Minibinder variants against thiamine biosynthesis protein ThiS

The target was thiamine biosynthesis protein ThiS from Alphaproteobacteria.

Target sequence: MKITVNGTETEVQGDTLAAALDELGYGEAKVATAVNEAFVPATARDRALSPGDRVEIVAPRQGG

Starting minibinder sequence: GYSLDVRRNRVTVSHDGRVLLTAVLHVDRDLTLDVRPAPDVRVKIVGDLIFFVRRDDPDRIVRVALQLDADGYLVGATVSDVDGNVLSRRDLQ

All structures and binding effects described here were computed rather than measured.

Step 1. When the binder carried F51W, R63G and G84S, its predicted affinity fell. In the starting design, which served as the parent sequence, F51 lay against target A32, F39 and V58, R63 also leaned on F39, and loop residue G84 grazed target P41. The variant could not be placed reliably. A bulkier ring or a flexible glycine within a strand might explain that, but the mutations were not separated.

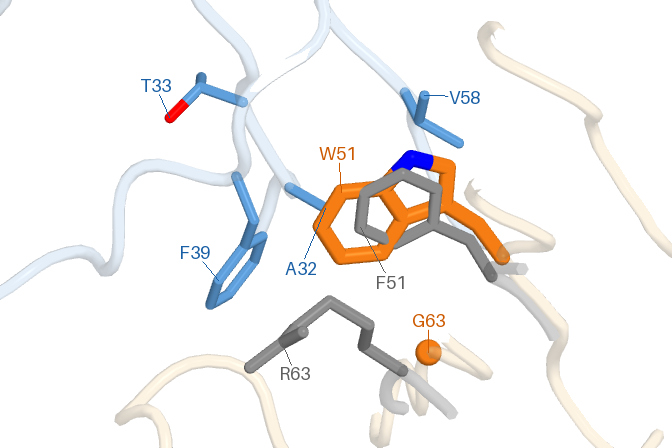
F51W and R63G near target A32, F39 and V58, with old side chains gray, new ones orange and target residues blue. Only one of the repeated predictions is pictured each time, with dashes for its possible hydrogen bonds; the text counts only contacts that most of the models share.

Step 2. K44G with I61V, compared with the parent sequence, produced looser predicted binding. K44, on strand 5, had formed a salt bridge with target E56 and touched V58, while loop residue I61 nestled among target V31, A32, V58, A59 and P60. No dependable pose emerged, although glycine clearly could not have kept the salt bridge.

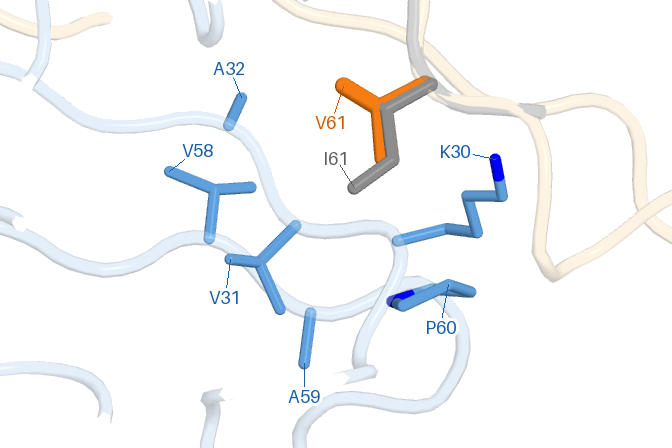
I61V laid onto the parent's pose, among target V31, A32, V58, A59 and P60.

Step 3. With F51M and D81L, modelled binding deteriorated relative to the parent sequence. Methionine removed the aromatic ring that strand 6 presented to target A32, F39 and V58, and leucine replaced a loop aspartate that only brushed F39. Poorer packing at position 51 seemed plausible, but the new contacts were too uncertain to confirm it.

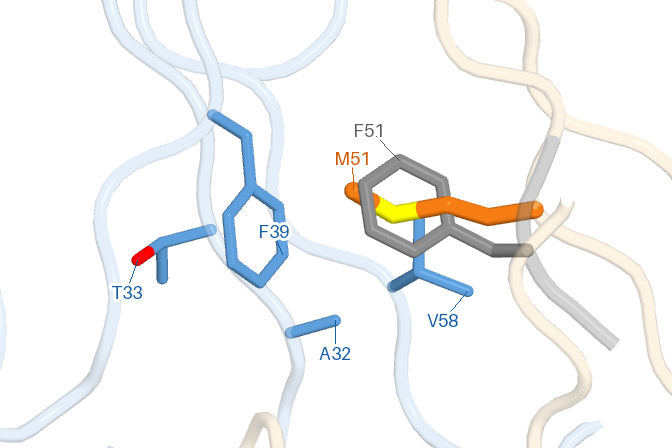
F51M beside target A32, T33, F39 and V58.

Step 4. For the D59E variant, binding was expected to be on par with the parent sequence's. Both acids formed a salt bridge from this binder loop to target R61, so the extra methylene apparently made little difference. The mutation was not carried forward at this step.

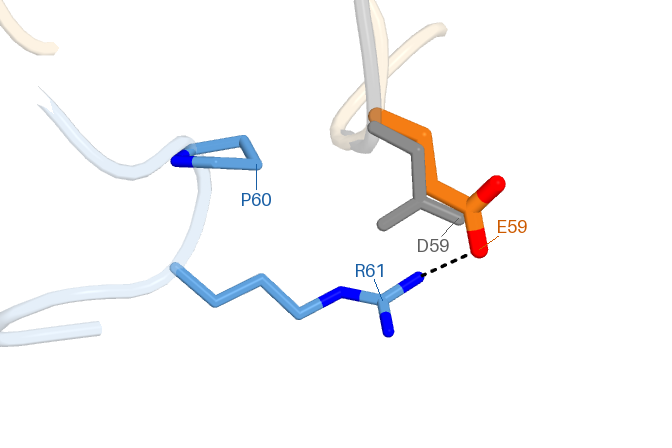
D59E beside target P60 and R61.

Step 5. Set against the parent sequence, R42F, V46P and V53P gave weaker predicted binding. Binder R42 had rested on target R61 and V46 on target E37 and E56, while V53 just reached target P60. The model found no convincing arrangement. Proline lacks the amide hydrogen used in strand pairing, so placing it in strands 5 and 6 may have distorted the sheet.

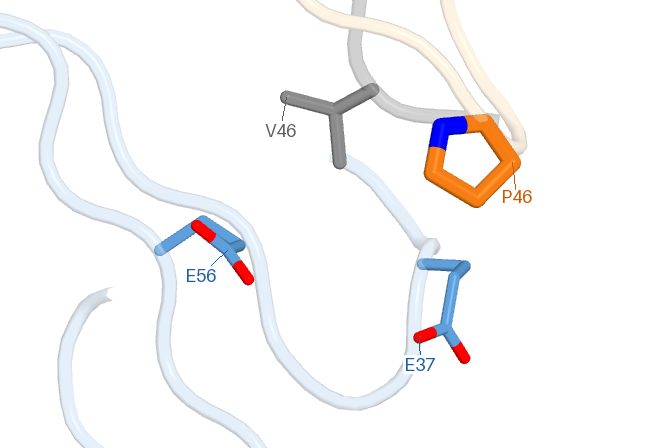
V46P beside target E37 and E56.

Step 6. The next mutations were F51Y and D83L, and computed binding worsened. Tyrosine added a hydroxyl to the ring facing the target's nonpolar A32, F39 and V58. Leucine replaced a loop residue that made a backbone hydrogen bond to target T43. Either burying the hydroxyl or disturbing the loop could have been costly, and there was no trustworthy structure to distinguish them.

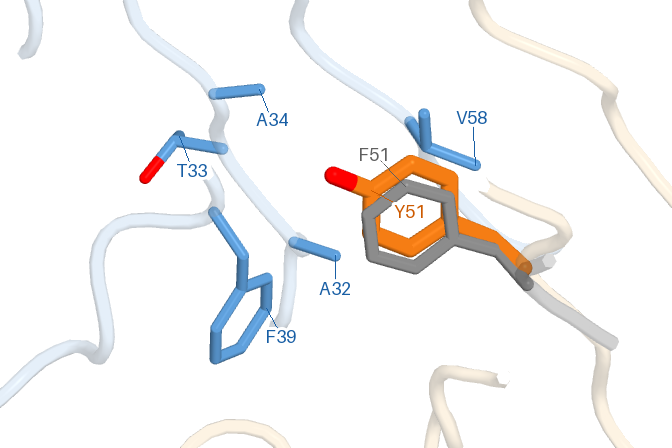
F51Y among target A32, A34, F39 and V58.

Step 7. With the binder carrying R42T, L49I and D81N, predicted affinity held about steady, and the parent sequence stayed. Isoleucine on strand 6 preserved leucine's contacts with target A38 and F39, and asparagine skimmed F39 much as aspartate had. Threonine gave up the contact with target R61, suggesting that binder R42 was dispensable in this setting.

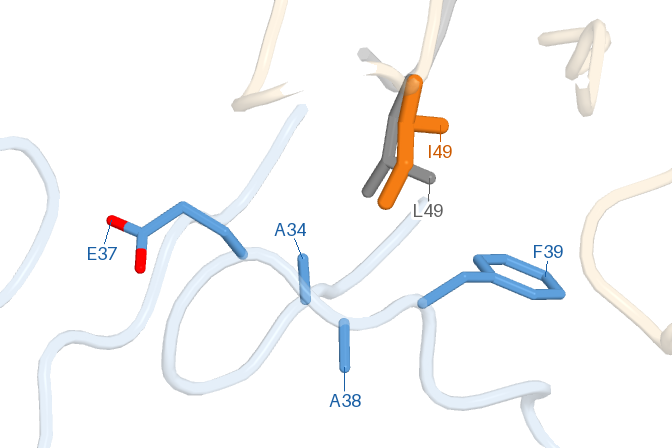
L49I near target A34, E37, A38 and F39.

Step 8. R42L, I61R and D81E produced looser modelled binding than the parent sequence. Positions 42 and 81 had met target R61 and F39 respectively, and had just tolerated other substitutions. Suspicion therefore fell on I61R, which put a long, charged side chain where isoleucine had fitted a nonpolar patch around target A32 and V58. Without a settled pose, that remained an inference.

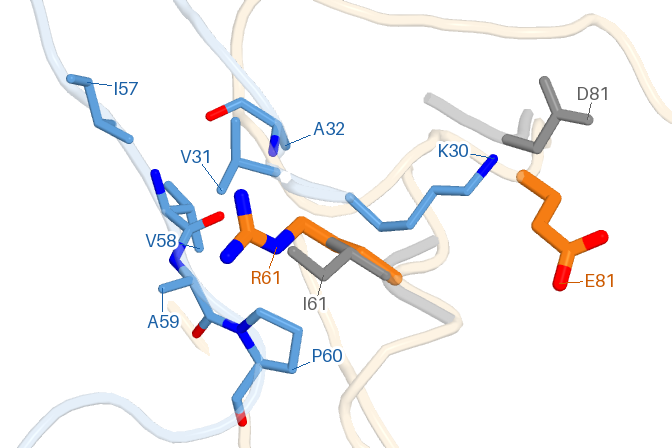
I61R and D81E laid onto the parent's pose, near target K30, A32, V58 and P60.

Step 9. For I61V with D83P, predicted binding deteriorated relative to the parent sequence. Valine trimmed a carbon from the side chain lying between target V31 and P60, and proline constrained the loop backbone that had hydrogen-bonded to target T43. The resulting complex was too uncertain to show which mattered.

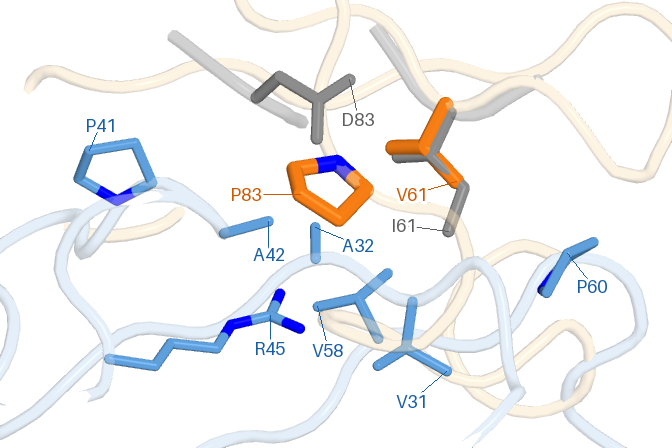
I61V and D83P laid onto the parent's pose, near target A32, P41, A42 and V58.

Step 10. For K44G alone, binding was expected to be weaker than the parent sequence's. Glycine could neither pair with target E56 nor cover V58, and it may also have loosened strand 5. No reliable binding mode remained. This single mutation was enough to account for the loss in step 2, without any need to blame I61V.

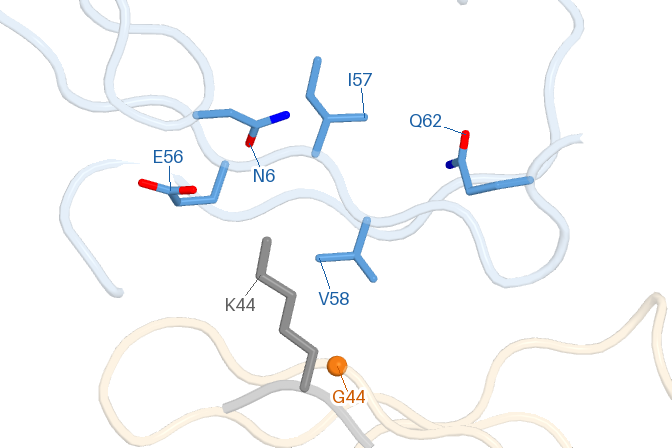
K44G near target E56, I57 and V58.

Step 11. Against the parent sequence, D59L, D81R and V82M came out weaker in the prediction. Leucine removed the charge that paired with target R61, and arginine reversed a charge near target F39. Methionine lengthened loop residue V82, which had fitted against target V31 and A32 while its backbone bonded to that of A42. The variant's placement was unresolved, as was each mutation's share of the loss.

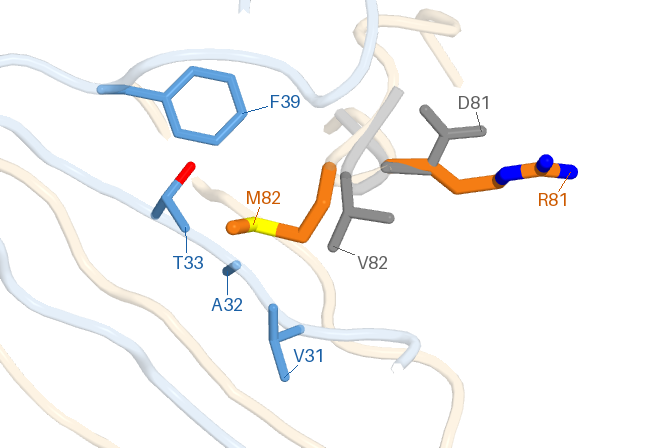
V82M and D81R laid onto the parent's pose, beside target V31, A32 and F39.

Step 12. The mutations here were V46N and D59S, and modelled binding worsened. Asparagine replaced a good strand-forming residue that had lain against target E37 and E56, while serine could not keep the salt bridge to target R61. Either change might have contributed, but the model offered no credible new contacts to examine.

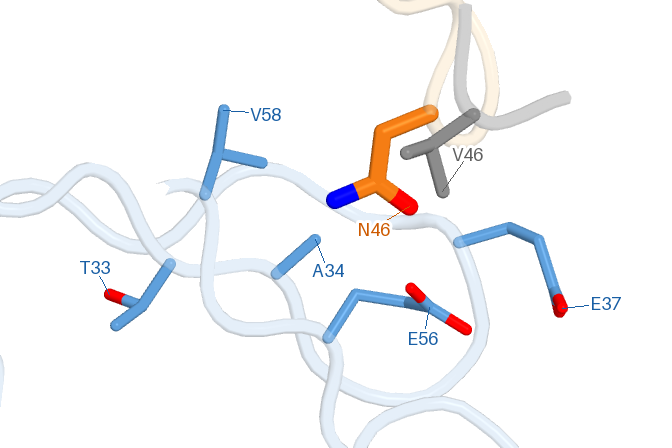
V46N laid onto the parent's pose, near target A34, E37, E56 and V58.

Step 13. When the binder carried L49V and P58Y, its predicted affinity dropped. L49 had reached target A38 and F39, and loop residue P58 had lightly touched target P60 and R61. Valine may have been too short, or the loop may have needed proline's rigidity; no well-defined complex was available to settle the question.

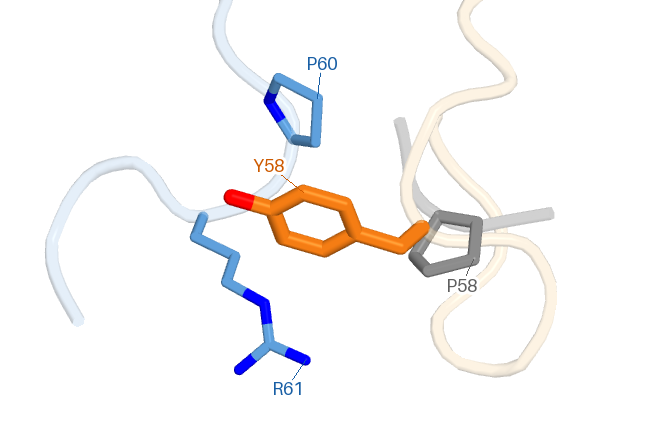
P58Y beside target P60 and R61.

Step 14. D59E with R63A, compared with the parent sequence, produced far tighter predicted binding, and both were carried forward. Alanine on strand 7 still contacted target F39. E59 lost the salt bridge to target R61 and merely grazed P60, while binder D83 gained a salt bridge with target K30. Because D59E alone had been neutral, the gain pointed to R63A, by itself or in combination. Removing a bulky, charged side chain beside F39 may have let the surfaces settle together.

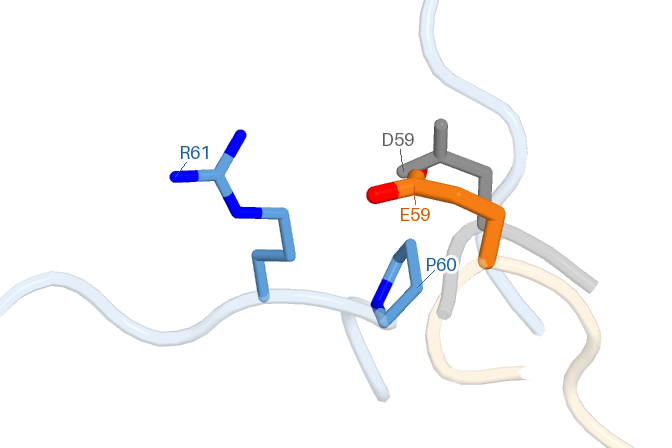
D59E with target P60 and R61.

Step 15. With A65E, computed binding improved relative to the new parent sequence, and the mutation was kept. Alanine, further along strand 7, had made no consistent contact, whereas glutamate reached target F39. No new salt bridge appeared, so the benefit probably came from the longer side chain lying against that aromatic residue. It came even though binder L49 lost touch with target A38.

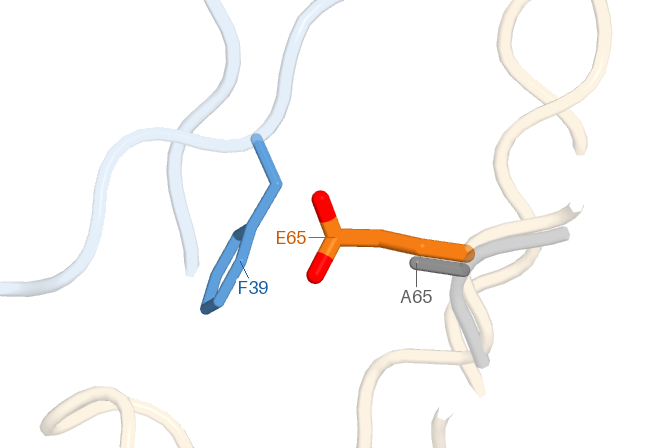
A65E beside target F39.

Step 16. For the E59D, I61Q and V82E variant, binding was expected to be weaker than the parent sequence's. D59 only brushed target K30 and P60. Q61 hydrogen-bonded to the backbone of target K30 but left A59. E82 kept the backbone bond to target A42 and gained a salt bridge to K30 but left V31, and binder K44 slipped off target V58. The new polar bonds perhaps failed to repay the lost packing and the cost of shedding water.

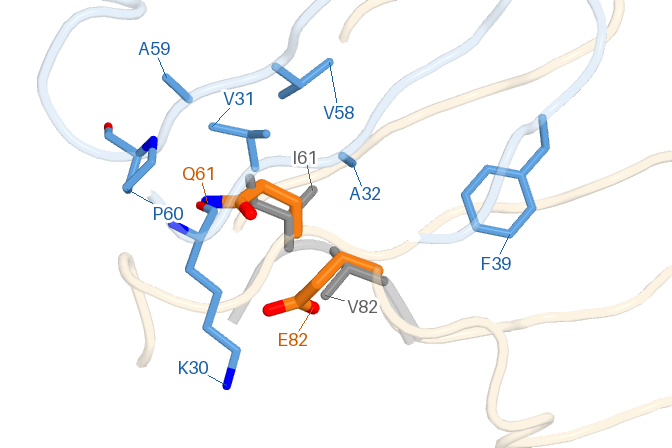
I61Q and V82E near target K30, V31, A32, V58 and P60.

Step 17. Set against the parent sequence, I61M with E65M gave far weaker predicted binding. M61 retained target A32, V58, A59 and P60 but lost V31, and M65 still lay on target F39. These modest local changes did not explain so large a drop. Elsewhere, binder K44 lost its salt bridge to target E56, a plausible cause given step 10, though it could not be traced to either methionine.

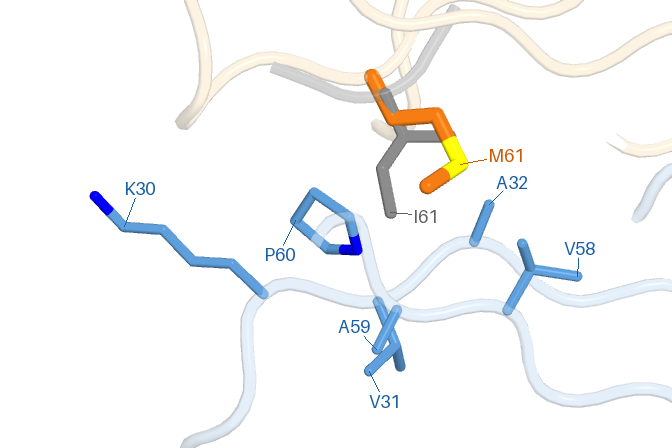
I61M among target V31, A32, V58, A59 and P60.

Step 18. This step combined D30G, I61V and L74I, and predicted binding improved, so all three were kept. V61 held target A32, V58, A59 and P60 while releasing V31, suggesting that this contact was expendable. Loop positions 30 and 74 had no lasting contact with the target before or after. The contacts did not explain the gain, and no single mutation could take the credit.

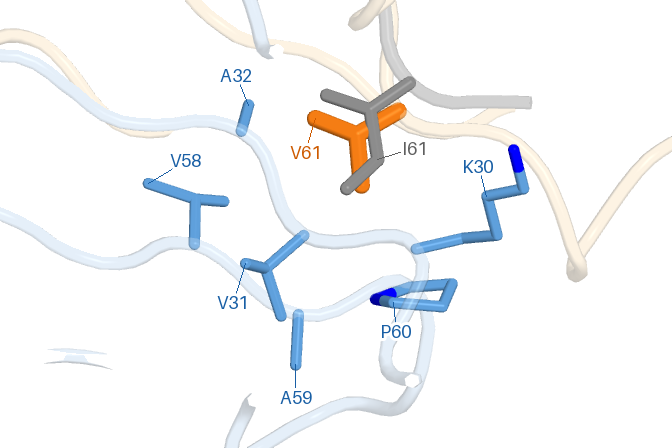
I61V among target V31, A32, V58, A59 and P60.

The best design overall carried D30G, D59E, I61V, R63A, A65E and L74I. It was predicted to bind far better than the start, with a confidently modelled interface.

Final sequence: GYSLDVRRNRVTVSHDGRVLLTAVLHVDRGLTLDVRPAPDVRVKIVGDLIFFVRRDDPERVVAVELQLDADGYIVGATVSDVDGNVLSRRDLQ

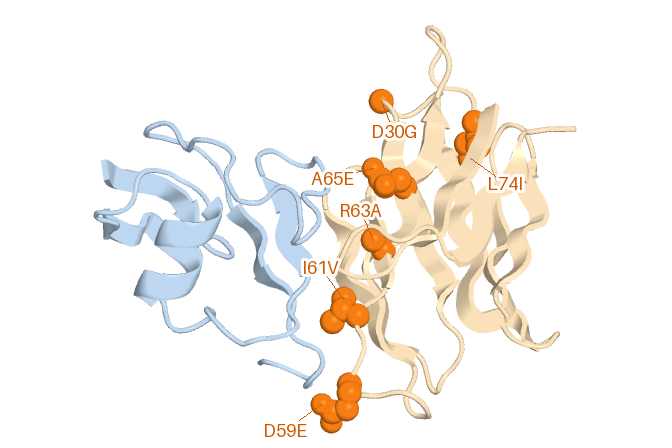
The whole final complex, with the target pale blue, the binder pale orange and side chains that differ from the start as orange spheres.

Taken together, the predictions favored a binder that covered the target's nonpolar surface around A32, F39 and V58 with closely fitted side chains. That meant phenylalanine at binder position 51, which also reached target A34 in the final model, valine or isoleucine at 61, leucine or isoleucine at 49, and valine at 46 and 82. Beside target F39, they favored a small alanine at 63 and a longer glutamate at 65.

Around this patch, they favored lysine at 44 paired with target E56, and a loop at 82 and 83 making backbone hydrogen bonds to target A42 and T43. Binder R42 ended up bonded to the backbone of target A59 and P60, although it had earlier seemed replaceable, and a salt bridge to target R61 was unnecessary. The clearest things to avoid were removing K44 and retaining arginine at 63. Variants with strand prolines, replacements for F51, or long or polar side chains at 61 and 82 were also disfavored, though each of those changes was seen only alongside other mutations.